Researcher: The binder covers a short helix near the C-terminal end of its target, the loop leading into it and a stretch near the N terminus. The target is an RNA-binding protein from Hyphomicrobiales, possibly just one domain.

Target: MARQRERTDPPEPASPARQRIDLFIWHARFLRSRSAAADLVRKGHVRVNALRVTQPGHSLKTGDVLTLALPGRTWIVRVEAFSERRGPAEAGLALYTRLDAAMDATSA

Starting nanobody: EVQLVESGGGVVQPGGSLRLSCVASRITFSRKVMAWYRQTPGNQRDWLATINPSGSAAYADSVKGRFTVSRDNAKNTVYLQMNSLRPEDTALYYCRDLYYDYWGQGTLVTVSS

Computed backbone of the complex, before any changes:
Amino acid sequence: MARQRERTDPPEPASPARQRIDLFIWHARFLRSRSAAADLVRKGHVRVNALRVTQPGHSLKTGDVLTLALPGRTWIVRVEAFSERRGPAEAGLALYTRLDAAMDATSA
Amino acid sequence: EVQLVESGGGVVQPGGSLRLSCVASRITFSRKVMAWYRQTPGNQRDWLATINPSGSAAYADSVKGRFTVSRDNAKNTVYLQMNSLRPEDTALYYCRDLYYDYWGQGTLVTVSS
Repeated sequence: MARQRERTDPPEPASPARQRIDLFIWHARFLRSRSAAADLVRKGHVRVNALRVTQPGHSLKTGDVLTLALPGRTWIVRVEAFSERRGPAEAGLALYTRLDAAMDATSA
Repeated sequence: EVQLVESGGGVVQPGGSLRLSCVASRITFSRKVMAWYRQTPGNQRDWLATINPSGSAAYADSVKGRFTVSRDNAKNTVYLQMNSLRPEDTALYYCRDLYYDYWGQGTLVTVSS
């Protein structure tokens, strides 16, 4: 009985080292569907590290900076992590860091 | 086998501060996305904060500027620093392994004069 396994927790799924940009946009909950995310990319509304990207299958890595021209607002975010699935809204918020210019509401 | 154990709750006066801890055991903590929630009687659990493995965090509007989530991966611990506490912050506070849906048993915070 005293023999120990290396771990007793379930194996954590390997976090992807890279992820398609349309999946990331959808998993991070910027848009309600993957097809809407792919359309955003195809229409030229997304930049990665300041360069426009039009391929929805473009491979992201952590540290990439995205500019997302969404309806009503432009978001600038740094990619922090990828998930294997689209989780709850709280999980989407943890996949990126919103960079300060988009969060400042001092323009009164 | 996975256990999340919250501690640091107690009774404080309005305007006071508390620091909650959540210690994880039997998991590979350093890659986990962790979150804090709270629950009042008769209500659903409310999300408060999420922290990813890099230390990046997100907060609910109701606690921004008052609460700070942090982690110490060497100690398998997530913290919630709660400042400027109000009576409406009275609740049972839980930590959660967000993707695996593991919950702790909670620690009670009472803000009362």

Modeller: Every structure and binding outcome here is predicted, not measured. Numbering is sequential along each chain, without an antibody scheme. Initially, the binder's framework and CDR2 meet the helix around target E90, L93 and A94, while CDR3 reaches both loop regions.

Researcher: What does S56G do in the binder's CDR2?

Modeller: Predicted affinity is lower. Serine lies against target E80, and the glycine mutant has no reliable pose. Lost contact or extra flexibility might be responsible.

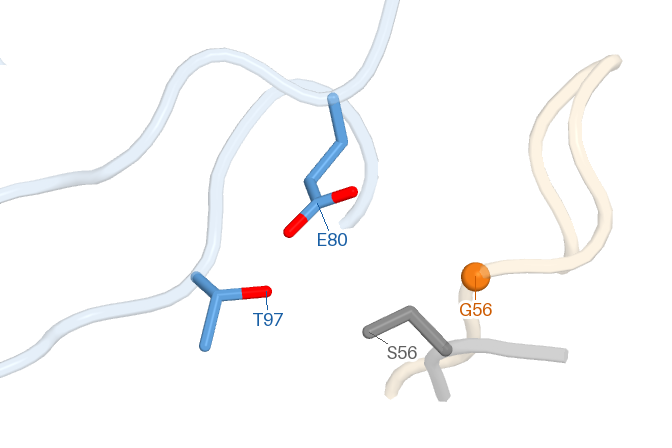
S56G near target E80 and T97, with the old side chain gray, the new one orange and target residues blue. Here and below, any dashes link polar atoms that lie close in one sampled model; a bond that most other predictions lack is treated as absent in the text.

Researcher: And Y99N+Y100N in CDR3?

Modeller: A predicted loss, with no dependable pose. Binder Y99 contacts target S83 and A91 and hydrogen-bonds through its backbone to R85; binder Y100 covers target P10 and E12. Two small amides probably cover less surface.

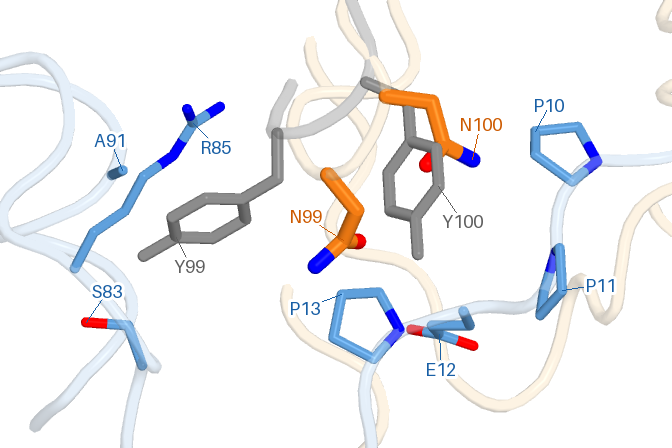
Y99N+Y100N overlaid on the earlier pose, near target P10, E12, S83 and R85.

Researcher: R31K in CDR1?

Modeller: Predicted affinity is essentially unchanged. The pose shifts: arginine grazes target E12, whereas lysine grazes A14. Both are positively charged and peripheral here.

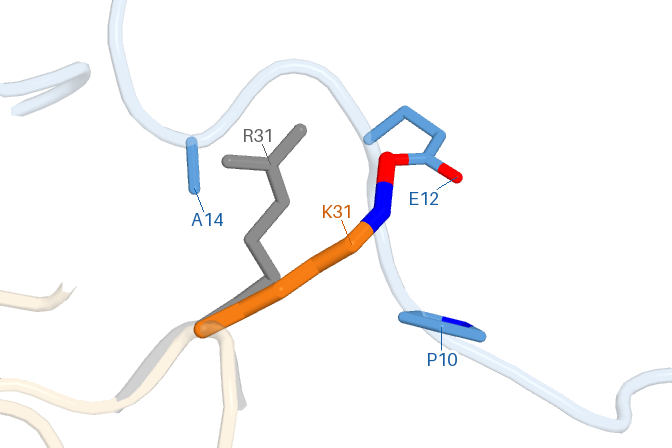
R31K near target E12 and A14, with the old binder overlaid on the new pose.

Researcher: I27V+L98Y?

Modeller: The modelled interface deteriorates sharply, and the pose becomes uncertain. In CDR1, I27 only brushes target D9, but CDR3's L98 sits against target E90 and A91. Tyrosine may crowd the helix, though neither mutation is isolated.

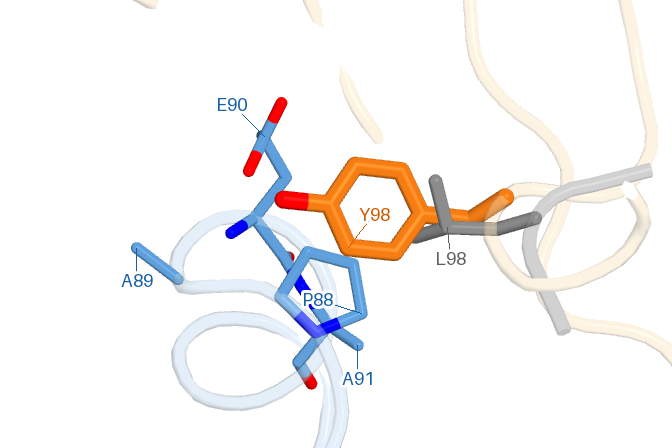
L98Y overlaid on the earlier pose, near target P88, E90 and A91.

Researcher: T50K+Y99F?

Modeller: A large predicted loss, without a credible pose. CDR2's T50 hydrogen-bonds to the backbone of target E90 and touches A94, a snug arrangement that long, charged lysine may disrupt. Binder position 99 also loses its hydroxyl, so the cause is ambiguous.

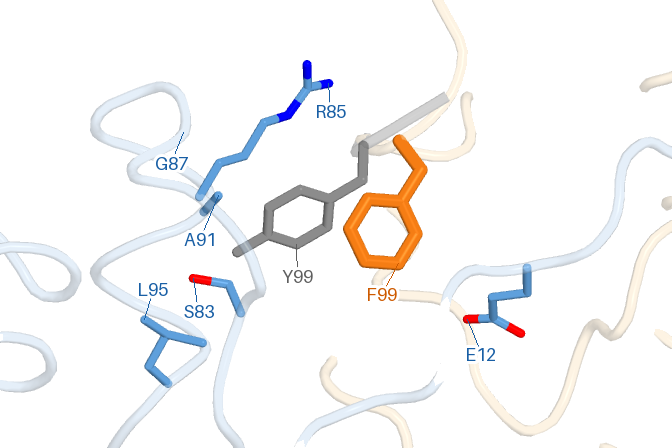
Y99F overlaid on the earlier pose, near target S83, R85 and A91.

Researcher: S56E+L98V?

Modeller: This mutant is predicted to bind more weakly, and its placement is unclear. Glutamate could repel target E80, where serine sits, while valine may fall short of leucine's contacts with target E90 and A91.

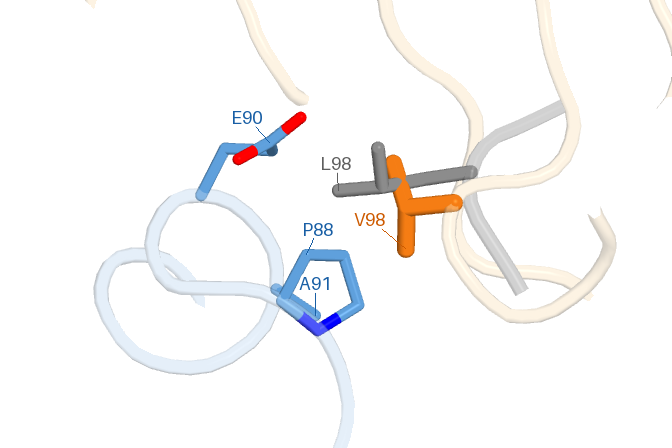
L98V beside target P88, E90 and A91.

Researcher: R31H+Y100K?

Modeller: It comes out level in the prediction. In a shifted pose, histidine meets target E12 more fully than arginine does, while lysine loses tyrosine's P10 contact and only skims E12. Binder Y99 gains packing against target R85, so the changes may cancel.

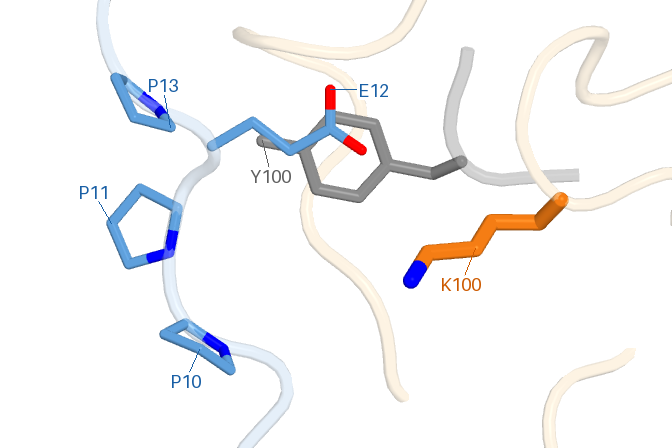
Y100K near target P10, E12 and P13.

Researcher: V33M+S54L?

Modeller: A predicted gain, making this the working design. In CDR1, valine hardly reaches target A94, whereas methionine nestles against A91 and L95. In CDR2, leucine replaces serine's faint contact with target E80 by packing on A81. The pose shifts, bringing binder L98 against target P88 and binder Y99 against target R85. Longer hydrophobic side chains plausibly suit these nonpolar patches, but the credit cannot be divided.

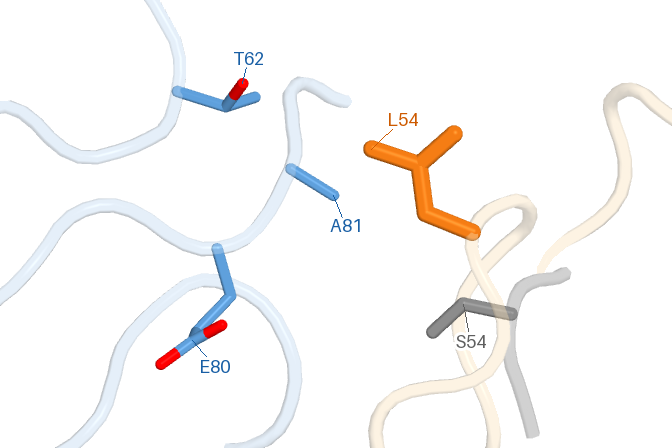
S54L near target T62, E80 and A81.

Researcher: N52D+Y102R?

Modeller: It falls far behind in the prediction, with no trustworthy pose. CDR2's N52 touches target A81 and hydrogen-bonds to the A94 backbone. Aspartate cannot donate a side-chain hydrogen bond and adds charge near target E80. That makes it the likelier culprit, since CDR3's Y102 has no consistent contact, but this is an inference.

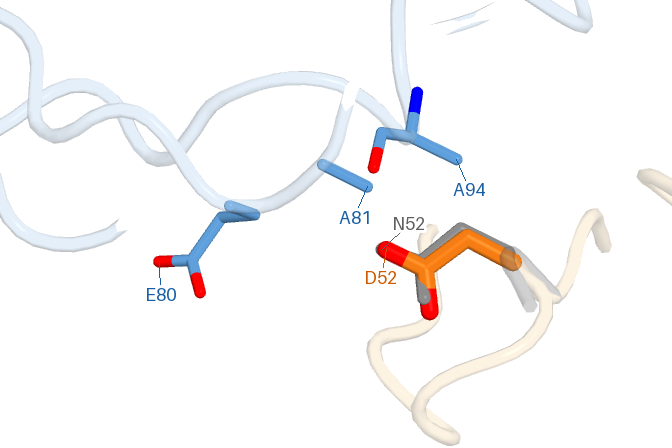
N52D overlaid on the earlier pose, near target E80, A81 and A94.

Researcher: R31P+A58S?

Modeller: The modelled interface deteriorates as the pose shifts. Arginine rests on target P13 and A14 in the working design; proline just reaches S15. In CDR2, alanine touches target L93 and A94, while polar serine keeps only L93. Either reduction could matter.

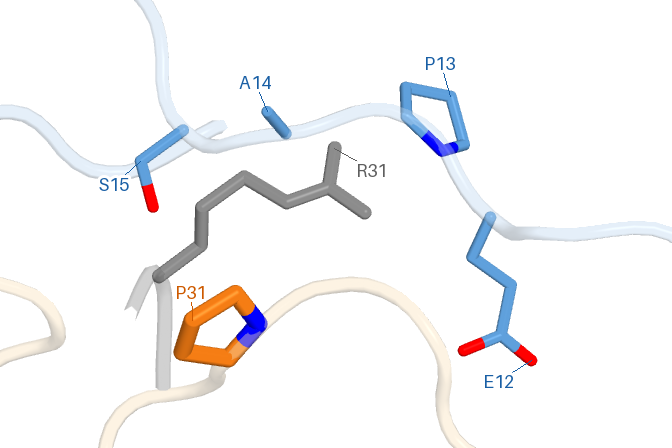
R31P near target P13, A14 and S15.

Researcher: Y99L?

Modeller: Predicted affinity is much higher, and this becomes the working design. Leucine lies against target R85, as tyrosine does, but the pose changes. Binder M33 now reaches target S83, and binder Y100 both packs against and hydrogen-bonds to target E84. The smaller hydrophobic side chain apparently lets its neighbours settle against the loop.

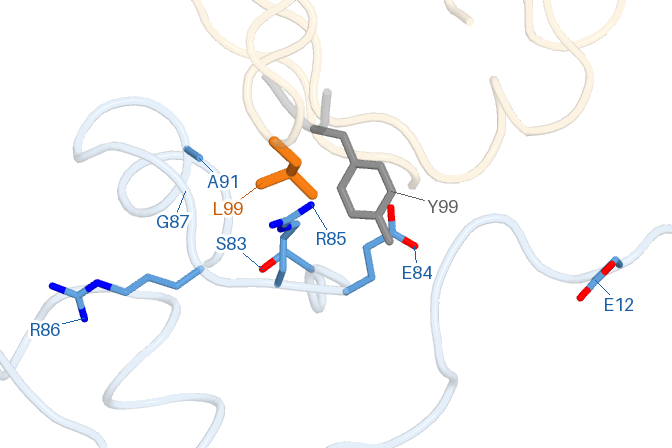
Y99L near target S83, E84 and R85.

Researcher: S30A in CDR1?

Modeller: The prediction hardly moves. Serine skims target P13 and A14, and alanine only A14. Binder M33 loses its contact with target S83, seemingly at little cost.

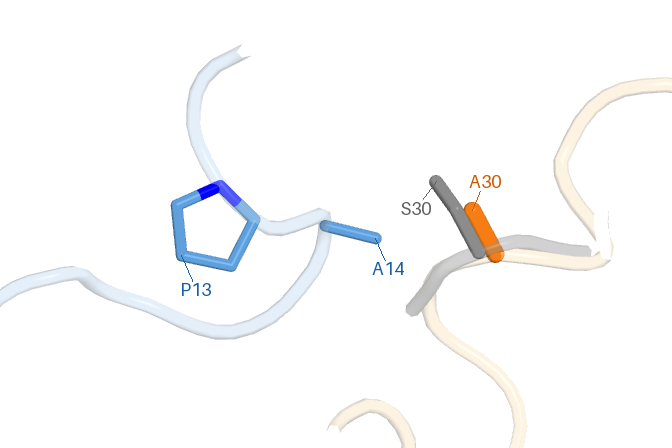
S30A beside target P13 and A14.

Researcher: S30A+S56G?

Modeller: Predicted affinity stays about the same. Both positions give up marginal contacts, with target P13 and A14 and with E80, respectively. Binder R31 replaces binder P53 against target S15, and binder L99 gains target S83. Unlike in the starting design, glycine appears tolerated here.

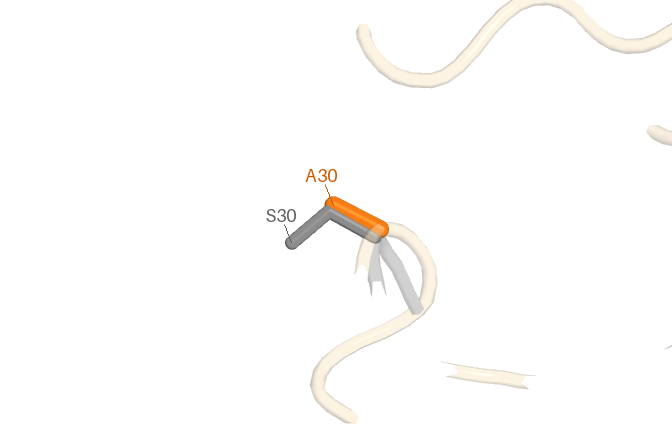
S30A, with the old binder overlaid on the new pose and no target residue close enough to draw.

Researcher: S30M+L54F?

Modeller: It is predicted to bind far more weakly. Methionine loses serine's light touch on target P13 and A14, while phenylalanine keeps leucine's contact with A81. Binder M33 leaves target S83, but that also happens with S30A, so the contacts do not explain this loss.

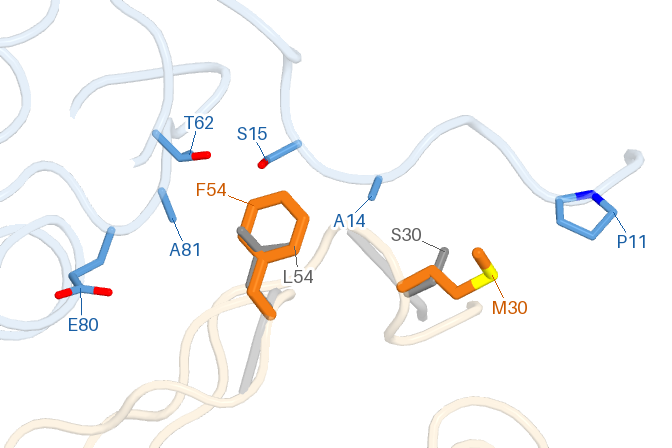
S30M+L54F near target A14, E80 and A81, with the old binder overlaid on the new pose.

Researcher: R31H+Y100F?

Modeller: This pair comes out behind in the prediction. Histidine keeps target A14 but loses arginine's packing and salt bridge with E12. Phenylalanine still covers target E84 and R85 but lacks tyrosine's hydroxyl to bond with E84. Either missing polar interaction could account for it.

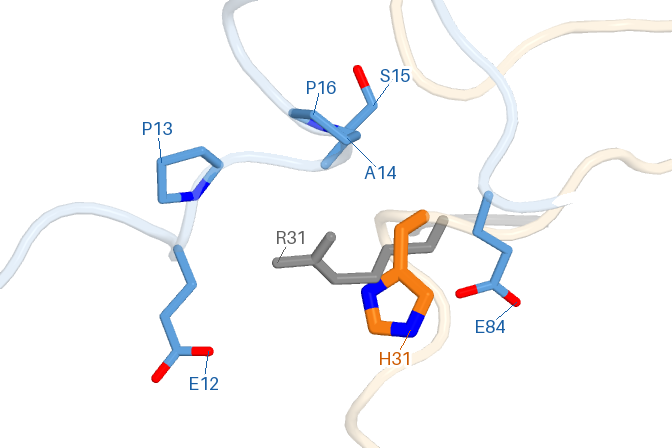
R31H near target E12, A14 and E84.

Researcher: N52D+Y100S?

Modeller: Predicted affinity is far lower, and no convincing pose emerges. Aspartate again threatens the hydrogen bond to target A94's backbone, while serine is probably too short to replace tyrosine against target E84 and R85.

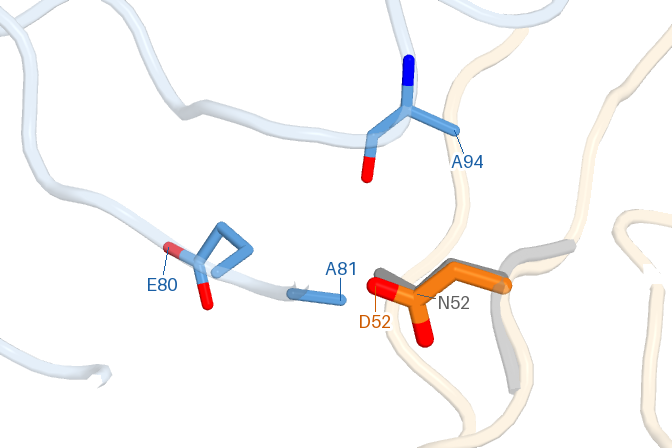
N52D overlaid on the earlier pose, beside target E80, A81 and A94.

Researcher: K32S+S56G?

Modeller: The modelled interface improves, and the working design takes both mutations. CDR1 position 32 has no stable contact before or after, and glycine drops serine's slight contact with target E80. However, binder L99 gains packing on target S83 and a backbone hydrogen bond to R85. The effect looks indirect, perhaps through loop shape, and K32S is not tested alone.

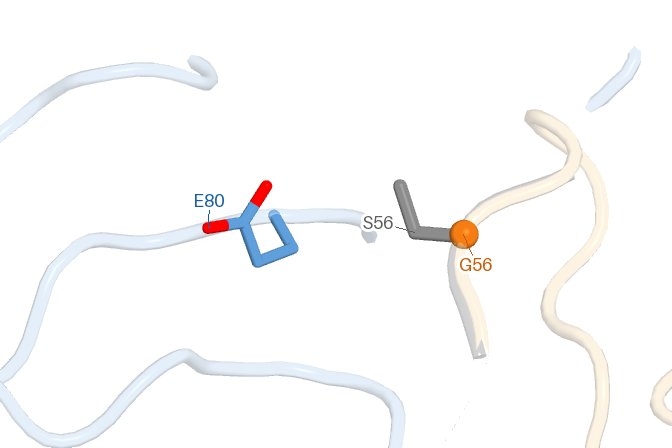
S56G near target E80.

Researcher: P53D+Y100Q?

Modeller: The predicted loss is large, with no well-defined pose. CDR2's P53 rests against target S15, and aspartate replaces its rigid ring with a charge. Glutamine can hydrogen-bond but lacks tyrosine's broad face for target E84 and R85. Either could be costly.

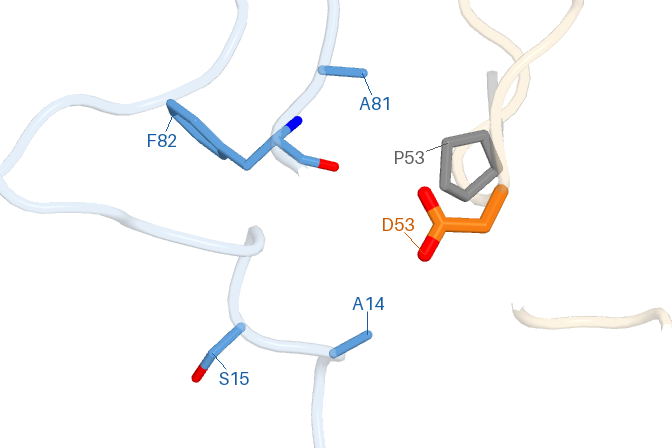
P53D overlaid on the earlier pose, near target A14, S15, A81 and F82.

Researcher: Which design is best overall?

Modeller: The one carrying K32S+V33M+S54L+S56G+Y99L. It comes out far ahead of the start in the prediction, with a confidently modelled interface.

Final nanobody: EVQLVESGGGVVQPGGSLRLSCVASRITFSRSMMAWYRQTPGNQRDWLATINPLGGAAYADSVKGRFTVSRDNAKNTVYLQMNSLRPEDTALYYCRDLLYDYWGQGTLVTVSS

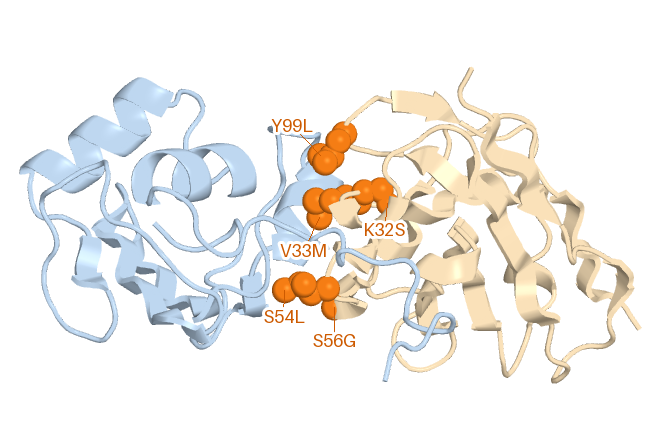
The final complex, with the target pale blue, the binder pale orange and side chains that differ from the start as orange spheres.

Researcher: What does this target want from a binder?

Modeller: The predictions favor hydrophobic cover held in place by well-positioned hydrogen bonds. On the helix, binder M33 meets target A91 and L95, binder W47 and A58 cover target L93, and binder L98 lies against target P88, E90 and A91. Binder Y37 hydrogen-bonds to target E90, while small, neutral T50 and N52 bond to the target backbone at E90 and A94.

Along the loop, they favor leucine at binder 54 against target A81, leucine at binder 99 against target S83 and R85, and tyrosine at binder 100, offering a ring and a hydroxyl to target E84.

They disfavor mutants with charge at binder 50, 52 or 53, aromatics at 54 or 98, or small polar replacements at 100. Those warnings all come from paired mutations, so individual blame remains uncertain.